The target was receptor-like protein kinase 2, from the 50 kb inversion clade.

Target sequence, possibly a single domain: MAAGNVYSFGVILLELLTGKPAVTDGMELVKWVLSNPTNQDYILDFNVSRTSEAIRNHMLAILNIALVCVSTSPEARPTMKSVLEMLLNTR

Starting antibody Fv, numbered sequentially along each chain: VH: QVQLQQSGPELVRPGVSVKISCKGSGYTFTDDYMHWVKQSHAESLEWIGVIYPGNGNTNYNQKFKDKATMTVDISSSTAYLELARLTSEDSAIYYCARAGGILGDLHYWGQGTLVTVSS VL: DIVMTQTPKFLLVSAGDKVTITCKASQSVLGILTWYQQKPGQSPKLLIYYASLQFTGVPDRFTGSGYGTDFTFTISTVQAEDLAVYFCQQYSGGRATFGGGTKVEIK

Predicted structure:
């Protein structure tokens, strides 16, 4: 499966989790995520992240999968099969 | 191909500072995080911190916050680790390592820089 | 900081044996756990990331599993060239910690 499909899926997940629109093929959103190494805990949409700890942890797990999908190195991106397996395991 | 070339070994007296360099090649230097790791002995790896070369933002292990300073020079594709007020406890091998993304999986490591602090 | 407790500290095995190394996190790190191999005189080398994804070029005998706090690294049939120290690493909140390492020797 093409690495570009995984990247695009990752950008969609980032849009949903951050509440921020992807622009320029998602590059602006990915750059925003990378702008501060401490941002990983606070990337989630503020209103969504303030729900129960269980829901917040689930959304953080999905965020981490999105971050693997948008790796700058195509060889570090998983296959879509692996992505689906990772998503199922976050239950 | 990605390469991280570190500066050579340092033998220094206690109380001085040392600045280690790590030159990246084979990739766009500003695209990925650079990490620094201390190895005091064969079974001891300690994370010092991370710097994003795109804007210079850092996050430090609290243990090293008053010991280490990470900087970058984008024009030379070089990351630096400065260690202040050295003691014998700072004697170690120091690695730079480039992550493949923002999740801290360290794909490429420099060869290490041995710092020896002697009296 | 999240503490990574890695066991065992030392393994002496025969070629062809199965090696199992575990890491336990003091709190959930979700799936963000990486395994490194460091052969004598070399820098660490990434083997497994996101708990179970093999890095490019890593032989199939190296696998990882786990989620949350309990993680396992396995060498299915150890070879003489696998003599090394193995480390786990977590990364959450933009901060990493390493396990204490496992030295694997082949008799």
């Amino acid at each position: 499966m093409a690495a570009g499909n995984v990247y695009s899926f990752g950008v969609i997940l980032l849009e949903l989790l951050t509440g921020k629109p992807a622009v320029t093929d998602g590059m602006e959103l990915v750059k925003w995520v990378l702008s501060n190494p401490t941002n990983q805990d606070y990337i989630l949409d503020f209103n969504v992240s303030r729900t129960s700890e269980a829901i917040r942890n689930h959304m953080l797990a999905i965020l981490n999968i999105a971050l693997v999908c948008v790796s700058t190195s195509p060889e570090a991106r998983p296959t879509m099969k692996s992505v689906l397996e990772m998503l199922l395991n976050t239950r | 191909q990605v390469q991280l070339q570190q500066s050579g070994p340092e033998l220094v007296r206690p109380g001085v500072s040392v600045k280690i360099s790590c030159k990246g090649s084979g990739y766009t230097f500003t695209d990925d995080y650079m990490h620094w790791v201390k190895q005091s002995h064969a079974e001891s790896l300690e994370w010092i911190g991370v710097i994003y070369p795109g804007n210079g933002n850092t996050n430090y292990n609290q243990k090293f916050k008053d010991k280490a300073t990470m900087t970058v020079d984008i024009s030379s594709s070089t990351a630096y680790l400065e260690l202040a007020r050295l003691t014998s406890e700072d004697s170690a091998i120091y690695y730079c390592a480039r992550a493949g993304g923002i999740l801290g999986d360290l794909h490429y490591w420099g060869q290490g820089t041995l710092v020896t602090v002697s009296s | 900081d999240i503490v990574m407790t890695q066991t065992p500290k030392f393994l002496l095995v025969s070629a062809g044996d199965k090696v199992t190394i575990t890491c336990k996190a003091s709190q959930s790190v979700l799936g963000i756990l990486t395994w490194y191999q460091q052969k004598p005189g070399q820098s660490p080398k990434l083997l497994i990331y996101y708990a179970s994804l093999q890095f490019t070029g890593v032989p199939d005998r190296f696998t990882g599993s786990g989620y949350g706090t309990d993680f396992t690294f396995t060498i299915s049939t150890v070879q003489a060239e696998d003599l090394a120290v193995y480390f786990c690493q977590q990364y959450s909140g933009g901060r990493a910690t390493f396990g204490g390492g496992t030295k694997v020797e082949i008799k």

All structures and binding outcomes here were predicted by computer, not measured.

Step 1 combined heavy-chain Y33K, V50I and L103G, and predicted binding was greatly reduced. Heavy-chain Y33 had hydrogen-bonded to the backbone of target L34 and rested against L34 and P37, while heavy-chain L103 had lain against target N64 and L67. The variant could not be placed reliably, perhaps because both anchors changed at once.

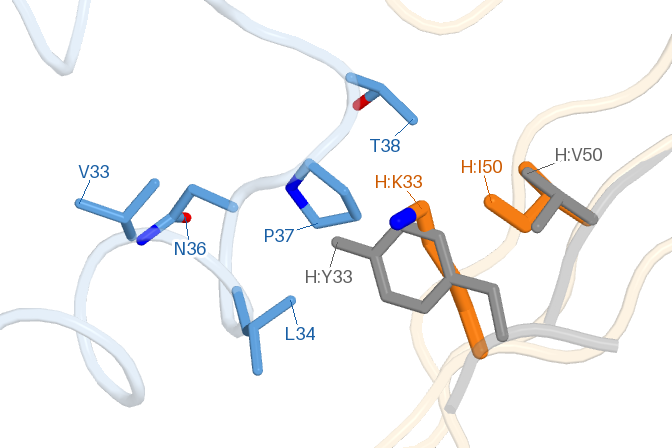
Heavy-chain Y33K and V50I near target L34, P37 and T38, with old side chains gray, new ones orange and target residues blue. In every panel, a dashed line is a polar contact in that particular model; the text counts only contacts that most of the models share.

Step 2 tried heavy-chain N57I, which left predicted binding essentially unchanged. The asparagine had only grazed target S35, and the isoleucine settled against target P37. This nonpolar contact brought no clear benefit, and the starting design remained the current lead.

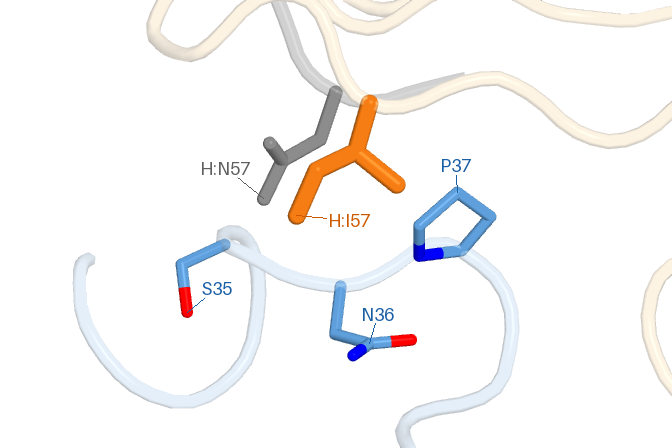
Heavy-chain N57I beside target S35, N36 and P37.

With heavy-chain V50Y and L103R and light-chain L30P, step 3 was a far poorer predicted binder. No dependable pose emerged. The leucines had covered target N64 and L67 (heavy-chain) and L60 and A61 (light-chain). A charged arginine and a rigid proline may suit this largely nonpolar helix badly, though neither was tested alone.

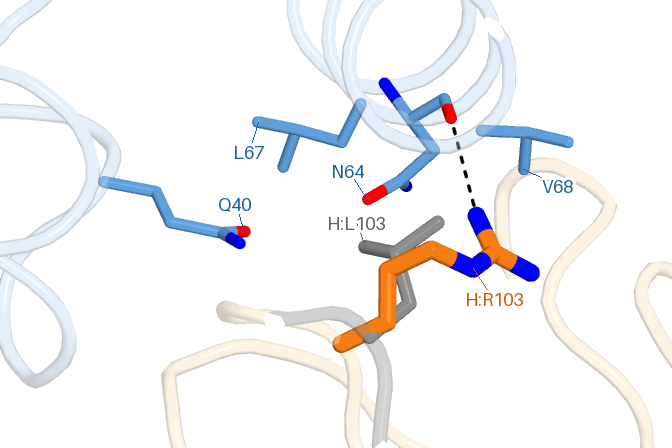
Heavy-chain L103R near target N64, L67 and V68.

Step 4 made heavy-chain I102G, and predicted binding improved. The isoleucine had touched target L34 and L67, whereas the glycine hydrogen-bonded through its backbone to target Q40. Nearby, the heavy-chain G100 backbone gained hydrogen bonds to target S71 and T72. Removing a branched side chain probably let CDR-H3 settle closer, outweighing the lost packing. This became the current lead.

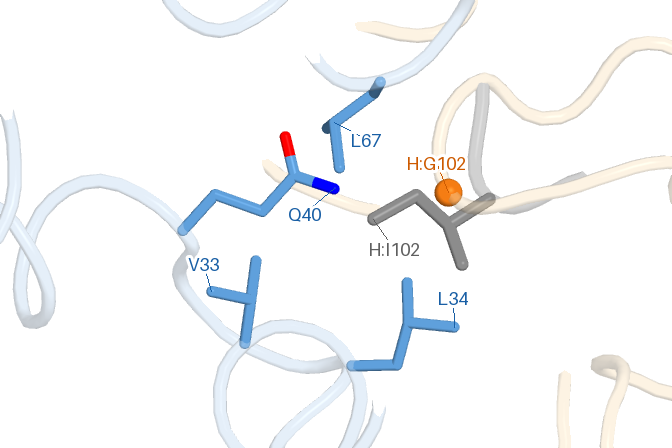
Heavy-chain I102G with target L34, Q40 and L67.

Heavy-chain Y33F, in step 5, scored far below the current lead. Phenylalanine kept the ring's contact with target L34 and P37 but lacked the hydroxyl that had bonded to the L34 backbone. That hydrogen bond therefore appeared to supply something packing alone could not.

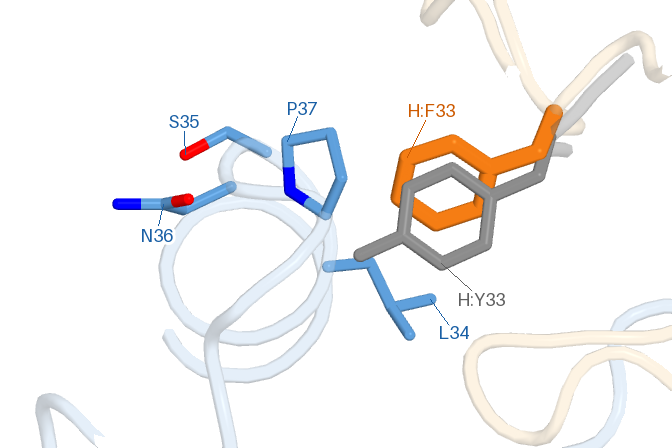
Heavy-chain Y33F against target L34 and P37.

Step 6 brought together heavy-chain G100S and G101N and light-chain G93R, giving a better predicted binder. Heavy-chain S100 directed its backbone hydrogen bonds to target T72, and heavy-chain N101 met target S71. Light-chain R93 formed a salt bridge with target D41, which the glycine had not reached. These gains may have offset light-chain Y49 losing target A76. All three substitutions were carried forward, their separate contributions unresolved.

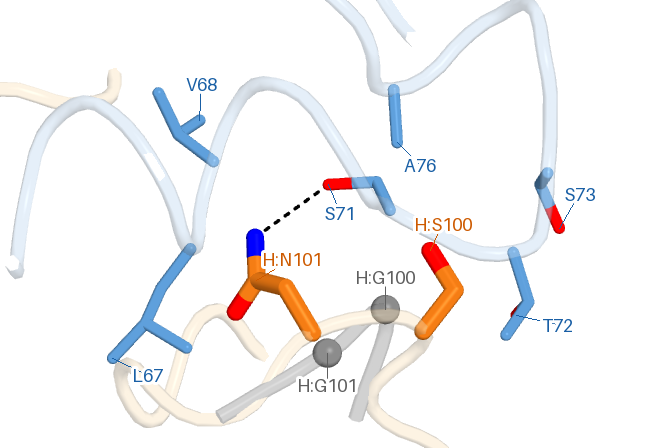
Heavy-chain G100S and G101N beside target S71 and T72.

In step 7, heavy-chain T28D and Y108W with light-chain I32V improved predicted binding. Heavy-chain position 108 traded a hydrogen bond to target E75 for ring packing against target S73. Light-chain V32 kept the contact with target N64, and heavy-chain position 28 stayed off the target. Heavy-chain D31 came against target T72, while heavy-chain S100 switched from T72 to S71. The contacts singled out no cause, and the whole set entered the current lead.

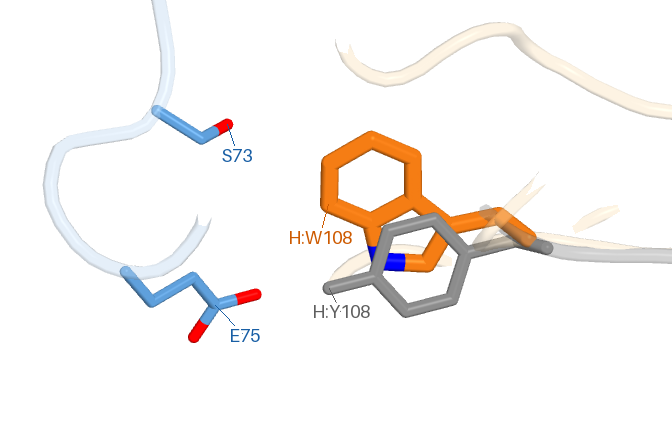
Heavy-chain Y108W near target S73 and E75.

Step 8, heavy-chain N55L with light-chain Y50H and G94M, scored below the current lead. Heavy-chain L55 still touched target S35 but could not keep the asparagine's hydrogen bond to its backbone. Light-chain H50 held target M86 but exchanged I65 for N64. Light-chain M94 reached target P37 as heavy-chain Y33 and V50 lost it, so the methionine may simply have displaced existing contacts.

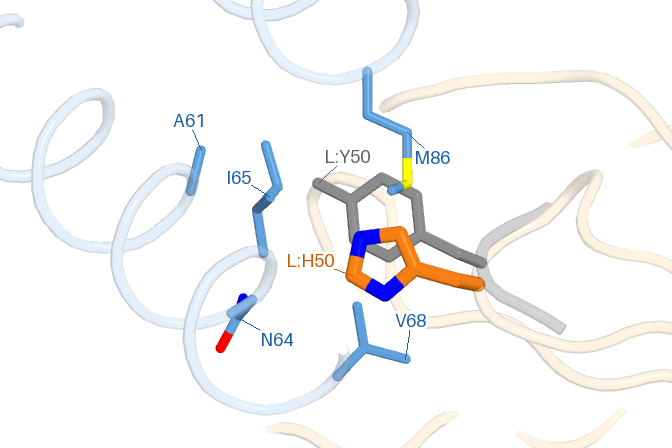
Light-chain Y50H among target N64, I65 and M86.

Predicted binding fell sharply in step 9, which combined heavy-chain N101V with light-chain V32H and T56H. Light-chain H32 only brushed target N64, and heavy-chain L103 lost that residue too. Light-chain H56 leaned on target E75 without the threonine's hydrogen bond to its backbone. Closer contact between heavy-chain V101 and target S71 apparently did not compensate.

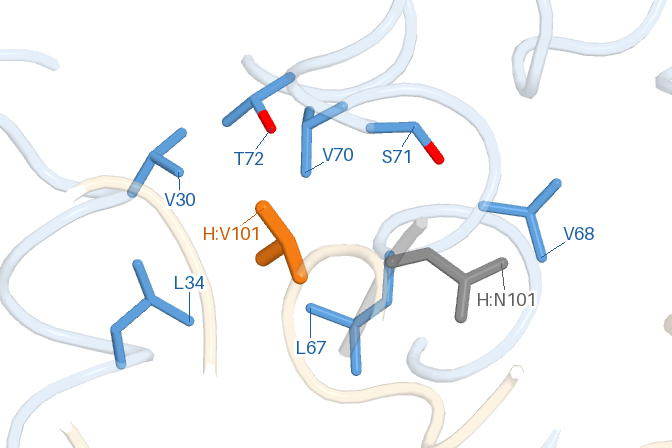
Heavy-chain N101V near target L67, V68 and S71.

Step 10 introduced heavy-chain D31S and Y33R and light-chain L53H, and scored about level with the current lead. Heavy-chain R33 hydrogen-bonded to the backbone of target V33 and L34 while still lying against L34 and P37. Unlike phenylalanine, arginine offers both a hydrogen-bond donor and packing surface, which may explain its tolerance. Light-chain H53 added a hydrogen bond to target S82, while heavy-chain S31 loosened from target T72.

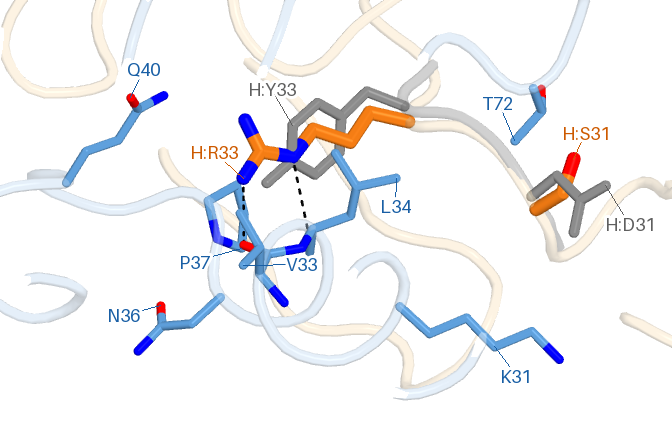
Heavy-chain Y33R and D31S with target V33, L34, P37 and T72.

Heavy-chain V50L and N59M plus light-chain Y49K made step 11 a much poorer predicted binder. Heavy-chain L50 kept target P37, and heavy-chain M59 kept P37 and T38. Light-chain position 49 gave up aromatic contact with target V68 for a hydrogen bond to the target A76 backbone. Losing that nonpolar cover may have mattered, but the contacts did not explain so large a drop.

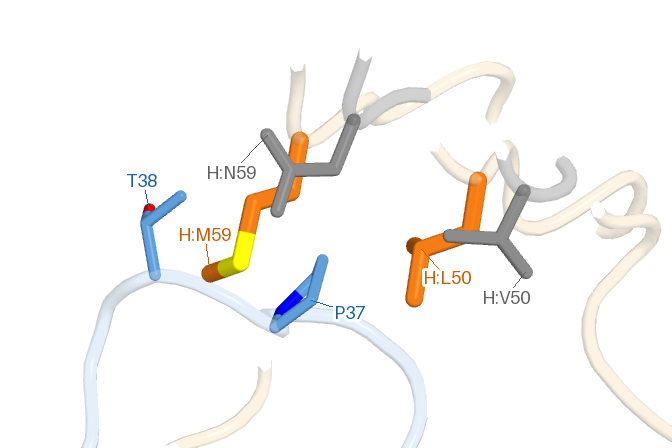
Heavy-chain N59M and V50L beside target P37 and T38.

For step 12, heavy-chain D31T with light-chain L30D and L53R, predicted binding was about the same. Light-chain R53 retained the leucine's contacts with target S82 and M86, adding a hydrogen bond to S82 and a salt bridge with E85. However, light-chain D30 withdrew from target L60 and A61, and heavy-chain T31 eased off target T72. Gains and losses may have cancelled.

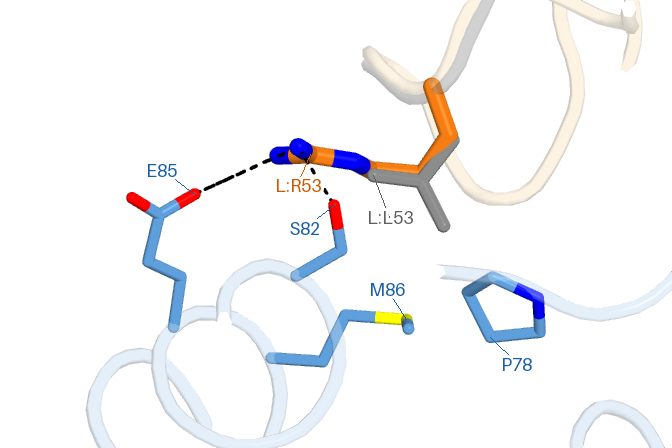
Light-chain L53R with target S82, E85 and M86.

Step 13 paired heavy-chain S100F with light-chain V32I and R93G, the latter two restoring starting residues. Predicted binding was reduced. Heavy-chain F100 kept the backbone hydrogen bond to target S71 and reached A76, while the light-chain substitutions changed little locally. Both heavy-chain L103 and light-chain Y49 lost target V68, a plausible source of the decline.

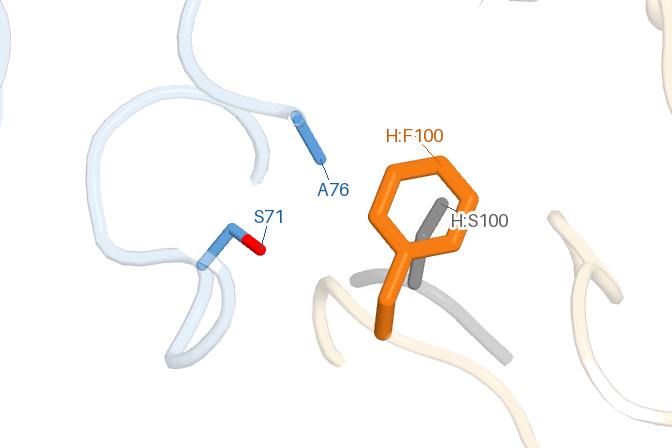
Heavy-chain S100F near target S71 and A76.

Step 14 tested heavy-chain R98A and G102Y with light-chain L30I, and scored far below the current lead. Heavy-chain A98 lost the arginine's faint contact with target T72 and S73. Light-chain I30 kept target L60 and A61 and added N57 and N64. Heavy-chain Y102 pressed on target L34 and T72. As in step 4, bulk here accompanied poorer predicted binding, although losing the arginine could also have unsettled CDR-H3.

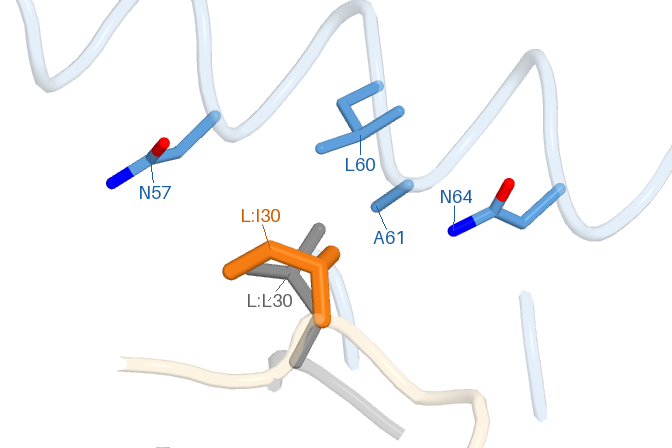
Light-chain L30I along target N57, L60, A61 and N64.

A poorer predicted binder came from step 15, heavy-chain D32E and Y33F with light-chain G94H. Heavy-chain E32 extended its hydrogen bonding from target T72 to S73, and light-chain H94 bonded to the target P37 backbone. Heavy-chain F33 again lacked the bond to target L34, and both it and heavy-chain V50 lost target P37. Given step 5, the phenylalanine was the likeliest liability.

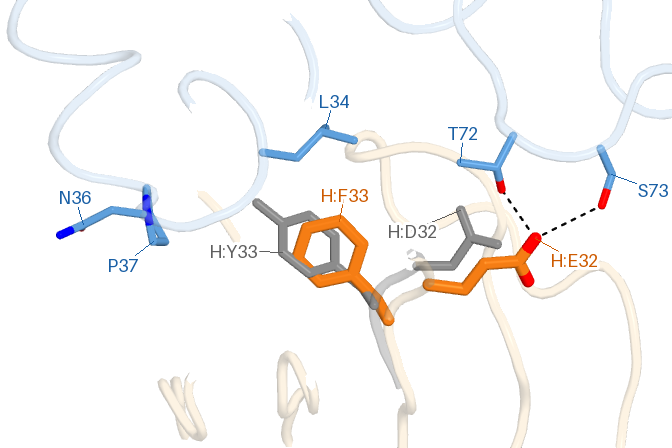
Heavy-chain Y33F and D32E with target L34, P37, T72 and S73.

Step 16, heavy-chain S100N alone, made no appreciable difference to predicted binding. Asparagine preserved the backbone hydrogen bond to target S71 and added contact with target A76. The position seemed to work mainly through its main chain, with either polar side chain acceptable.

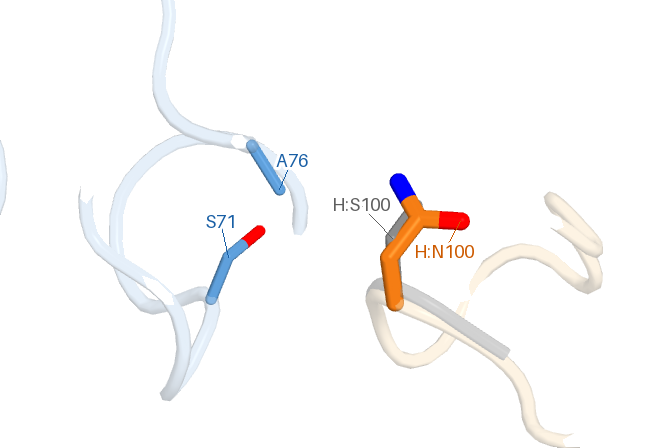
Heavy-chain S100N beside target S71 and A76.

With heavy-chain N57Q, N59T and W108Q in step 17, predicted binding was greatly reduced. Heavy-chain Q57 lost the hydrogen bond to the target S35 backbone, T59 no longer reached target P37 and T38, and Q108 lacked the ring that had covered target S73. Heavy-chain V50 and Y52 also lost target P37 and L34, respectively, suggesting a general loosening around that loop.

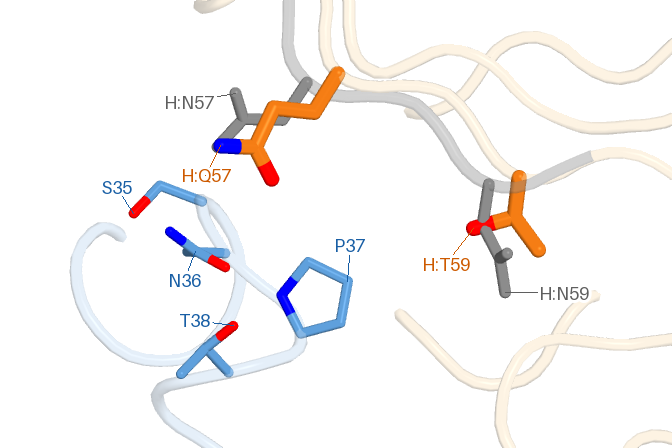
Heavy-chain N57Q and N59T near target S35, P37 and T38.

Light-chain Y50R, in step 18, scored below the current lead. The tyrosine had lain against target I65 and M86, whereas arginine shifted to target N64 and V68, hydrogen-bonding to the N64 backbone. Heavy-chain L103 lost both of those residues. The arginine probably uncovered a hydrophobic patch while intruding on the leucine's site.

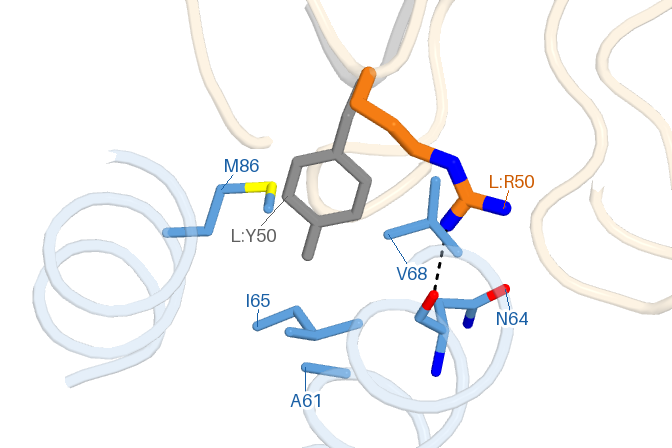
Light-chain Y50R among target N64, I65, V68 and M86.

The best design was that of step 7, a far better predicted binder than the start, with a confidently modelled interface. It carried heavy-chain T28D, G100S, G101N, I102G and Y108W, and light-chain I32V and G93R.

Final sequence: VH: QVQLQQSGPELVRPGVSVKISCKGSGYDFTDDYMHWVKQSHAESLEWIGVIYPGNGNTNYNQKFKDKATMTVDISSSTAYLELARLTSEDSAIYYCARASNGLGDLHWWGQGTLVTVSS VL: DIVMTQTPKFLLVSAGDKVTITCKASQSVLGVLTWYQQKPGQSPKLLIYYASLQFTGVPDRFTGSGYGTDFTFTISTVQAEDLAVYFCQQYSRGRATFGGGTKVEIK

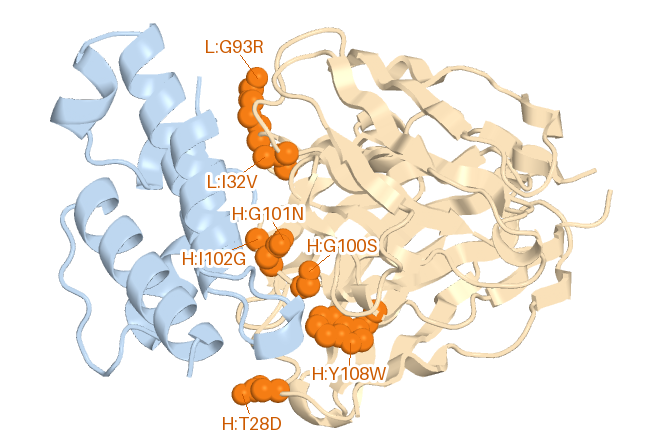
The final complex, with the target pale blue, the binder pale orange and side chains differing from the start as orange spheres.

Around target L34 to T38, the predictions favored a heavy-chain residue 33 that both packs and donates a hydrogen bond to the L34 backbone. Tyrosine did this, arginine was tolerated alongside other substitutions, and phenylalanine is one to avoid. Heavy-chain V50, Y52, N55, N57 and N59 supported this site with packing and hydrogen bonds to the target backbone.

At target S71 to S73, the predictions favored close approach by CDR-H3, with glycine rather than a bulky residue at heavy-chain 102 and serine or asparagine at 100. Heavy-chain D32 bonded to target T72 and heavy-chain W108 covered target S73, though neither was tested alone.

On the target's helices, the predictions favored nonpolar cover: heavy-chain L103 over N64, L67 and V68, light-chain V32 at N64, light-chain Y49 on V68, and light-chain Y50 across I65 and M86. Light-chain position 53 appeared more permissive, accepting histidine or arginine in combinations. Substitutions that added contacts while displacing these anchors generally gave poorer predicted binding and are best avoided.